# Shaping a nanobody against GrlR

GrlR is a bacterial negative regulator, and the binder here is a nanobody, a single antibody domain, that meets it at a group of loops.

Target sequence, possibly one domain of the protein: MHEVKMRDGIYFVKFKSTIQDFGEGTVVVKDGVVNGGDYGFTYRGRVENNLLKLNAKQHDRNVVSVFGDISDYELILEVKPTDTGYDLVGNTEAIPGVVIQVKAKFIGDQLA

Starting nanobody: EVQLVESGGGLVQAGGSLRLSCVASGITVAKRSFAWYRQPPGNERDWVATIIRDKTLYADSVKGRFTVSRDNAKNTLYLQMNSLEPEDTATYYCWDIKNRIWGQGTLVTVSS

Co-folded model of the target and the binder:
Amino acid sequence: MHEVKMRDGIYFVKFKSTIQDFGEGTVVVKDGVVNGGDYGFTYRGRVENNLLKLNAKQHDRNVVSVFGDISDYELILEVKPTDTGYDLVGNTEAIPGVVIQVKAKFIGDQLA
Amino acid sequence: EVQLVESGGGLVQAGGSLRLSCVASGITVAKRSFAWYRQPPGNERDWVATIIRDKTLYADSVKGRFTVSRDNAKNTLYLQMNSLEPEDTATYYCWDIKNRIWGQGTLVTVSS
Repeated sequence: MHEVKMRDGIYFVKFKSTIQDFGEGTVVVKDGVVNGGDYGFTYRGRVENNLLKLNAKQHDRNVVSVFGDISDYELILEVKPTDTGYDLVGNTEAIPGVVIQVKAKFIGDQLA
Repeated sequence: EVQLVESGGGLVQAGGSLRLSCVASGITVAKRSFAWYRQPPGNERDWVATIIRDKTLYADSVKGRFTVSRDNAKNTLYLQMNSLEPEDTATYYCWDIKNRIWGQGTLVTVSS
């Protein structure tokens, strides 16, 4: 009945995993749709029912994936609000045993 | 064509040790991501361990008792199993994460 939606806007995101911290980037959230990237990966996803399904795909073959030979994968992340944005925690079926954490800091409204 | 062949299973008494092998062909094991799974009789396949580049992760039930390693010269992945318990009885599979290829499995039976 009550849905937790990510607030529309621009976020700085920091990715961590059980094997190492692995990325920082910028995403834009609009109507539950998440788009963004960093110098090595494109991020695309959608928030539904407090879960973010986020694809990460390598766009620069010179940037080594923290997951080695895995360069296109989907994260399933539970979204939890924080004072400055959101904490997200989850995993990927592509890499068994890895736990992923994302800290998303709201950094501004997008242009209307 | 990628193939994975497990071996080294057998009957062992509780408290004993076994080393399983997973011989790869069509790929090299060096710096490549693999997982070990096990399927207890009458149950679903459970994750056991993952090796990604130089990092290893273990399920809580086996941590401290099992070790994954590789021998690049023999193109072989190993699972060293120590302090075996009857609940470790299962068919053990290696899994090539990138190509999503299973081996045929090797049966481990731990008697009390």

Residues are numbered sequentially along each chain, not by an antibody scheme. The target's site comprises Thr18 to Gln20, Val64 to Ile70 and Glu93 to Val98, and it mixes hydrophobic side chains with acidic ones. All structures and effects on binding described here are computed, not measured.

Each mutant is built on the working design, the best so far, and compared with it. Changes always refer to the nanobody.

## Ser33Gly and Ile52Thr

Ser33 in CDR1 hydrogen bonds to the target's Asp69, while Ile52 in CDR2 rests against its Ile19, Phe67 and Ile95. Predicted affinity is far lower, and no reliable pose emerges. Glycine removes a hydroxyl and threonine brings one into a hydrophobic patch, so either could be responsible.

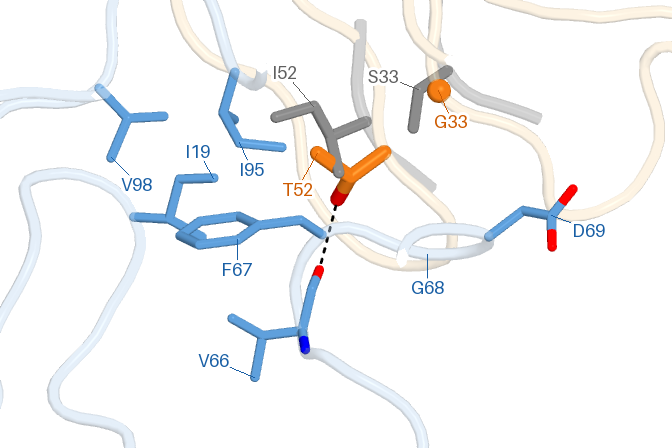
Ile52Thr and Ser33Gly near target Ile19, Phe67, Asp69 and Ile95, with old side chains gray, new ones orange and target residues blue. In every panel, a dashed line is a polar contact in that particular model; the text counts only contacts that most of the models share.

## Arg32His and Leu57Tyr

Arg32 in CDR1 forms a salt bridge with target Asp69, and Leu57 in CDR2 lies against target Ile19, Gly97 and Val98. This mutant underperforms badly in silico and cannot be placed with confidence. Histidine is shorter than arginine and mostly uncharged, and tyrosine may crowd the leucine's space, but their effects cannot be separated.

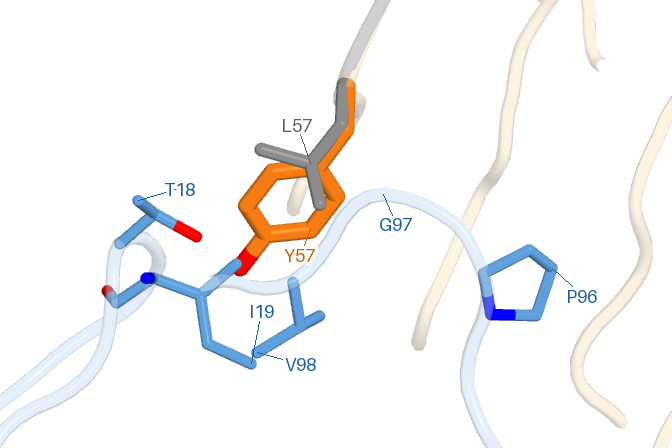
Leu57Tyr, laid onto the earlier pose, beside target Ile19, Gly97 and Val98.

## Thr50Leu and Leu57Asp

Thr50 in CDR2 hydrogen bonds to the backbone of target Pro96, and Leu57 covers target Ile19, Gly97 and Val98. Predicted affinity is about the same.

The pose shifts, with both new side chains touching target Ile19. The nanobody's Arg32 and Ser33 lose their bonds to target Asp69, while its Tyr37 and Trp95 gain hydrogen bonds to the target backbone at Pro96 and Ala94, respectively. Gains and losses appear to cancel, and the starting nanobody remains the working design.

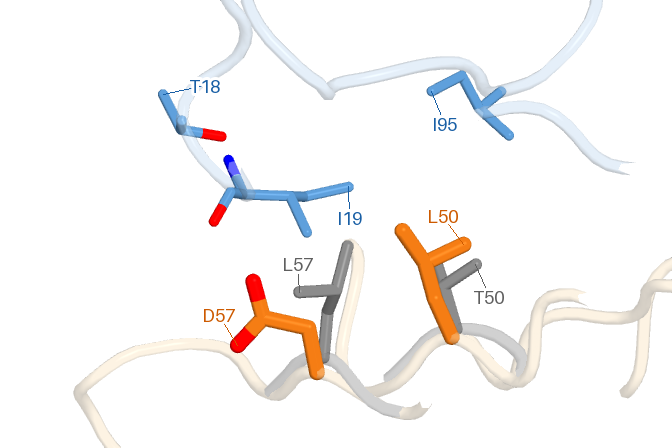
Leu57Asp and Thr50Leu near target Thr18, Ile19 and Ile95, with the old binder laid onto the new pose.

## Ile52Met

Ile52 sits against the target's Ile19, Phe67 and Ile95. With methionine, the nanobody is predicted to bind more weakly, and its pose is uncertain. Methionine is also hydrophobic, so its longer, unbranched shape is the likely problem.

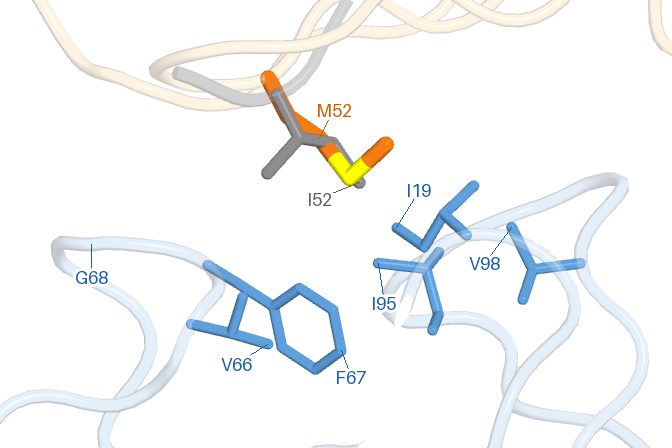
Ile52Met among target Ile19, Phe67, Ile95 and Val98.

## Ile52Gln and Leu57Asn

Amides replace two CDR2 residues that together cover target Ile19, Phe67, Ile95, Gly97 and Val98. The mutant is far inferior by the score and has no dependable pose. Burying polar groups against nonpolar surface is probably costly, though the pair does not show which change matters more.

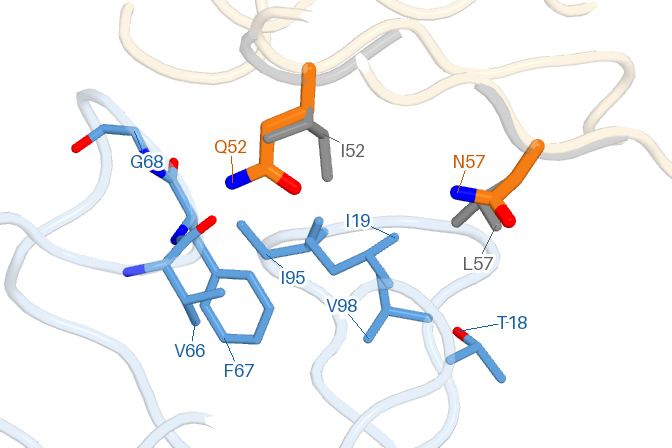
Ile52Gln and Leu57Asn, laid onto the earlier pose, near target Ile19, Phe67 and Val98.

## Ser33Tyr and Ala35Leu

In CDR1, Ser33 bonds to target Asp69 and Ala35 just grazes target Pro96. The modelled interface deteriorates sharply, leaving no convincing pose. Both replacements add bulk, which suggests that one or both positions lack room.

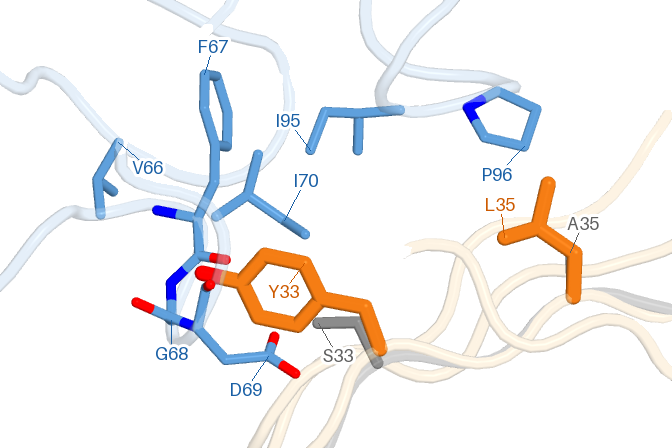
Ser33Tyr and Ala35Leu, laid onto the earlier pose, near target Asp69, Ile95 and Pro96.

## Arg53Lys and Ile97Pro

Arg53 in CDR2 leans on target Gly68, and Ile97 in CDR3 contacts target Ile70 and Pro96. The mutant performs about as well as the working design in silico and is not kept.

Lys53 holds the Gly68 contact and adds a hydrogen bond to the backbone of target Ser65, while the new proline touches target Ala94. The nanobody's Lys98 gains a salt bridge to target Asp69 as Arg32 and Ser33 lose their bonds to it, which looks like an even trade.

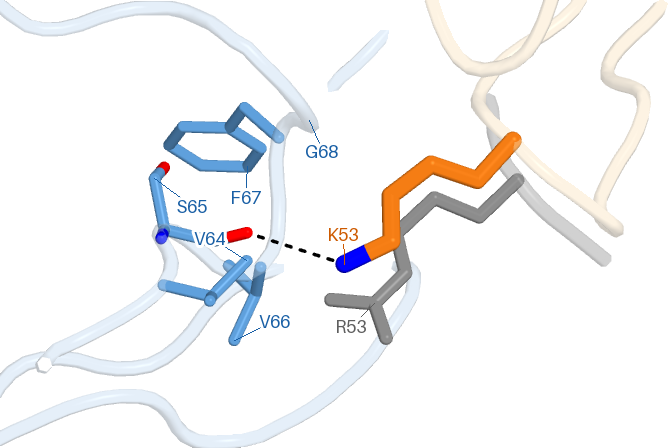
Arg53Lys beside target Ser65, Phe67 and Gly68.

## Ile52Val and Ile97Leu

Ile52 meets target Ile19, Phe67 and Ile95, and the nanobody's Ile97 meets target Ile70 and Pro96. Predicted affinity is higher, and this mutant becomes the working design.

Val52 keeps the isoleucine's partners with a smaller side chain that is still branched at the beta carbon. Leu97 stays on Pro96 but exchanges Ile70 for Ile95. A better hydrophobic fit is plausible, though neither change can be credited alone.

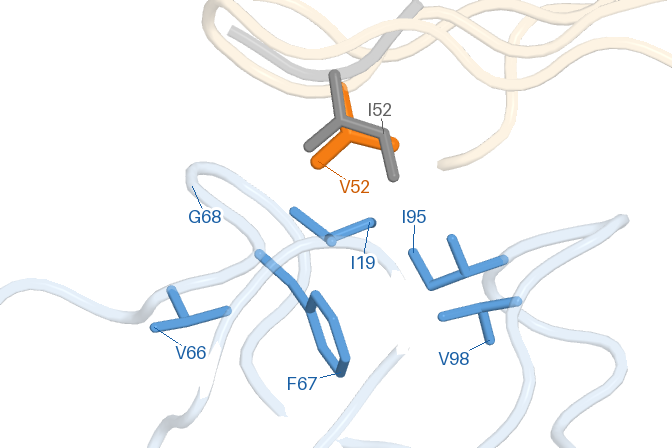
Ile52Val against target Ile19, Phe67 and Ile95.

## Ala30Ser and Val52Ser

Ala30 in CDR1 has no steady contact with the target, whereas Val52 touches its Ile19, Phe67 and Ile95. The mutant is predicted to bind much more weakly, without a settled pose. The small, polar serine at 52 is the likelier cause, since it would cover that patch poorly, but Ala30Ser is not excluded.

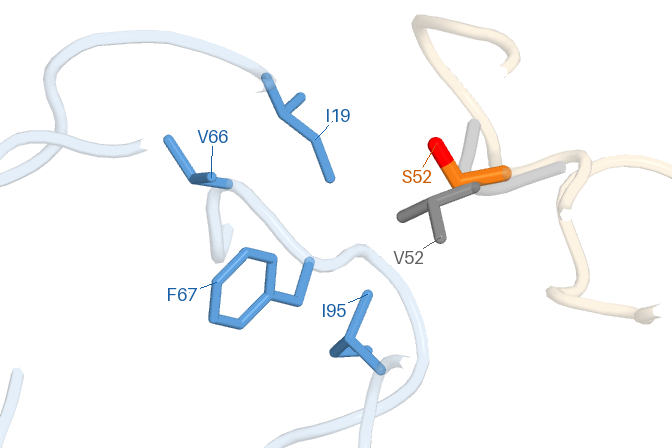
Val52Ser, laid onto the earlier pose, near target Ile19, Phe67 and Ile95.

## Leu97Phe

Leu97 in CDR3 lies against target Ile95 and Pro96. Phenylalanine makes predicted affinity far lower, and no trustworthy pose is found. Its rigid ring is probably too large for a space that accepts leucine and isoleucine.

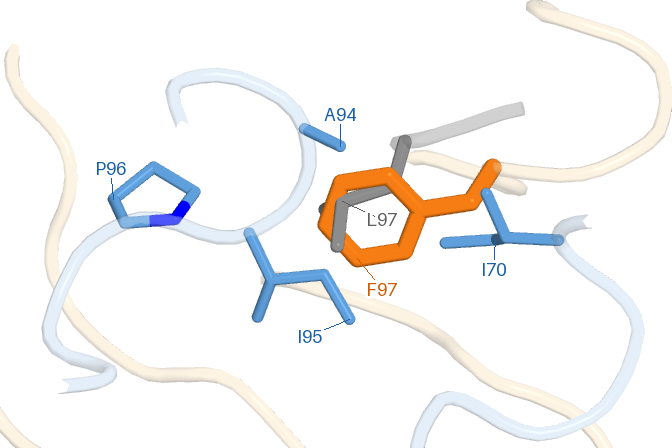
Leu97Phe near target Ile70, Ala94, Ile95 and Pro96.

## Lys31Gly and Arg32Lys

In the current working design, both of these CDR1 residues only brush target Asp69. The mutant outperforms that design in silico and replaces it.

Gly31 makes no steady contact, Lys32 settles against Asp69, and the nanobody's Ser33 loses its hydrogen bond to that residue. Lysine keeps a positive charge near the acid and glycine may let the loop relax, but the contacts do not clearly explain the gain.

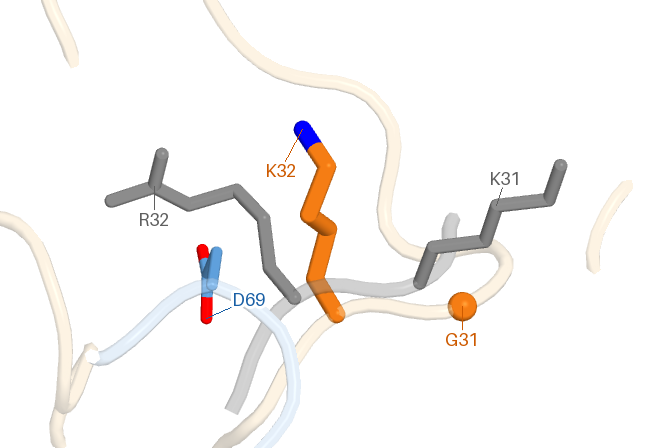
Arg32Lys and Lys31Gly beside target Asp69.

## Leu97Val

Leu97, which contacts target Ile95 and Pro96, is shortened to valine. The modelled interface improves, and the change is carried forward.

Val97 touches target Ile70, Ala94 and Pro96. The nanobody's Ala35 and Thr50 now also pack against Pro96, and its framework Trp47 hydrogen bonds to that residue's backbone. Some contacts lapse, including Tyr37 with target Pro96 and Val52 with target Ile95. The smaller side chain seems to let the loop around Pro96 seat more snugly.

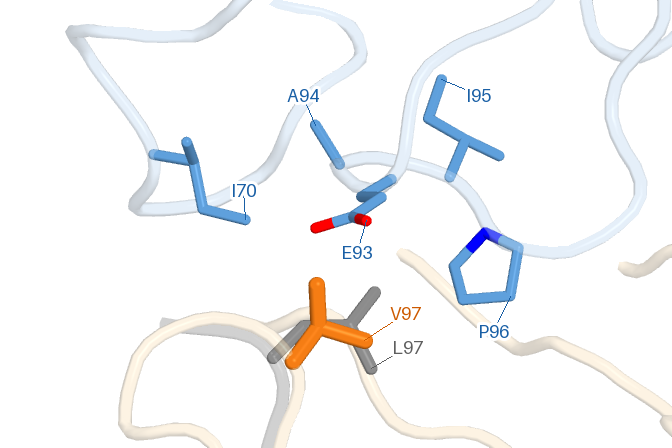
Leu97Val among target Ile70, Ala94, Ile95 and Pro96.

## Arg53Ile and Lys55Leu

In CDR2, Arg53 rests on target Gly68 and Lys55 on target Ile19. The mutant is markedly inferior by the score.

Both new residues keep those partners, and the nanobody's Val52 regains target Ile95 while its Lys98 loses target Ile70. Such modest differences do not account for the drop. Removing two positive charges near a site with acidic residues may contribute.

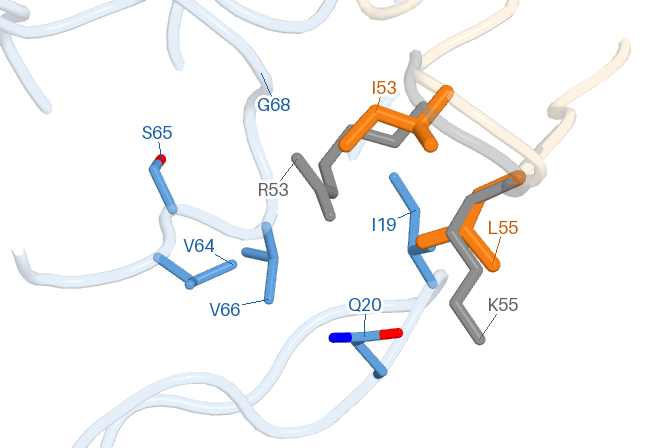
Arg53Ile and Lys55Leu near target Ile19, Gln20 and Gly68.

## Lys32Asn

Lys32 lies against target Asp69. With asparagine, the nanobody is predicted to bind far more weakly.

Asn32 hardly reaches the aspartate. Despite a few gains elsewhere, the nanobody loses Trp47's hydrogen bond and Thr50's packing at target Pro96, along with Arg53's contact with target Gly68. Position 32 seems to need length and positive charge, which would also fit the histidine mutant.

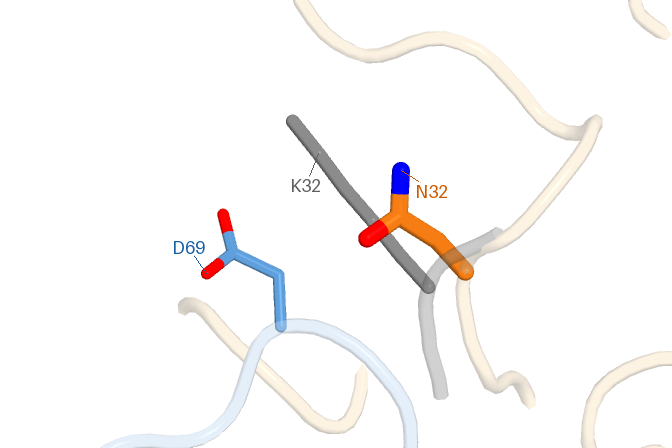
Lys32Asn beside target Asp69.

## Ser33Ala and Arg100Pro

Ser33 now hydrogen bonds to the backbone of target Ala94, and Arg100 in CDR3 forms a salt bridge with target Glu93. The modelled interface deteriorates greatly.

Ala33 only skims target Ile95, and Pro100 has no steady partner. The nanobody's Ala35 and Thr50 lose their packing on target Pro96, although Tyr37 regains it. Either lost polar bond could explain the result, and proline may also distort CDR3.

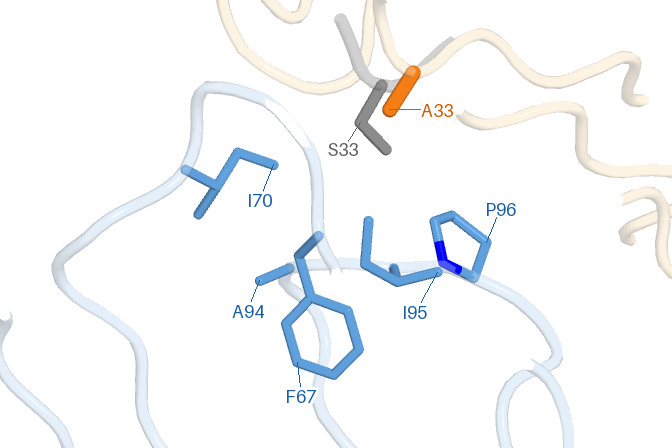
Ser33Ala near target Ala94, Ile95 and Pro96.

## Val52Gln

Val52 at this stage rests on target Phe67. The glutamine mutant underperforms by a wide margin in silico and yields no credible pose. Because the change is made alone, it supports the inference that a long, polar side chain does not suit this position.

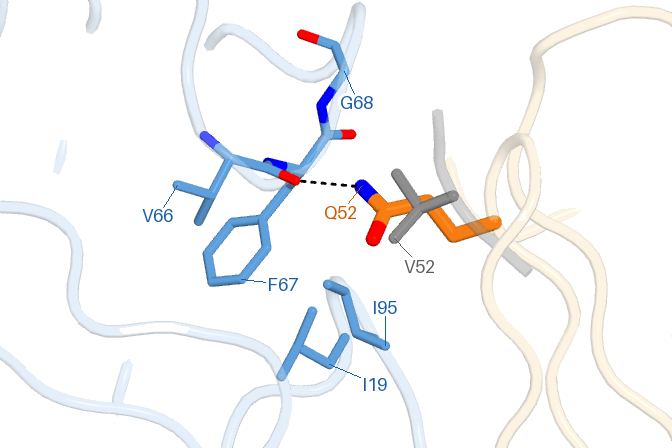
Val52Gln near target Ile19, Phe67 and Ile95.

## The resulting design

The best design overall is the Leu97Val mutant, which differs from the start by Lys31Gly, Arg32Lys, Ile52Val and Ile97Val. Its predicted affinity is far higher than the starting nanobody's, and its interface is modelled with moderate confidence.

Final sequence: EVQLVESGGGLVQAGGSLRLSCVASGITVAGKSFAWYRQPPGNERDWVATIVRDKTLYADSVKGRFTVSRDNAKNTLYLQMNSLEPEDTATYYCWDVKNRIWGQGTLVTVSS

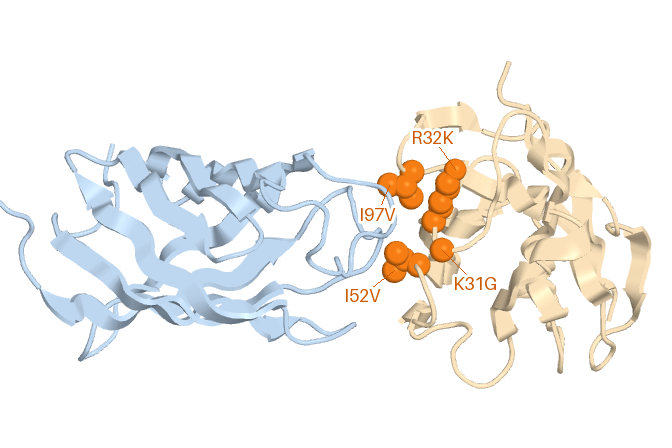
The whole final complex, with the target pale blue, the nanobody pale orange and side chains that differ from the start as orange spheres.

## What GrlR wants from a binder

The predictions favor compact, branched hydrophobic residues at nanobody positions 52 and 97, with valine at both in the best design. Position 52 faces target Phe67, and position 97 faces target Ile70, Ala94 and Pro96. The nanobody's Ala35, Trp47 and Thr50 complete the seat for Pro96, while its Leu57 covers target Thr18, Ile19 and Val98.

Around this core, they favor long, positively charged side chains: the nanobody's Lys32 and Lys98 at target Asp69, Arg100 at target Glu93, Arg53 at target Gly68 and Lys55 at target Ile19. A small hydrogen-bonding residue, serine, suits nanobody position 33. Among these, only position 32 is tested by a change made alone.

The predictions disfavor long or polar side chains at nanobody position 52, an aromatic ring at 97 and a short neutral residue at 32. On the weaker evidence of paired changes, they also argue against added bulk at 33 and 35, hydrophobic replacements at 53 and 55, and proline at 100.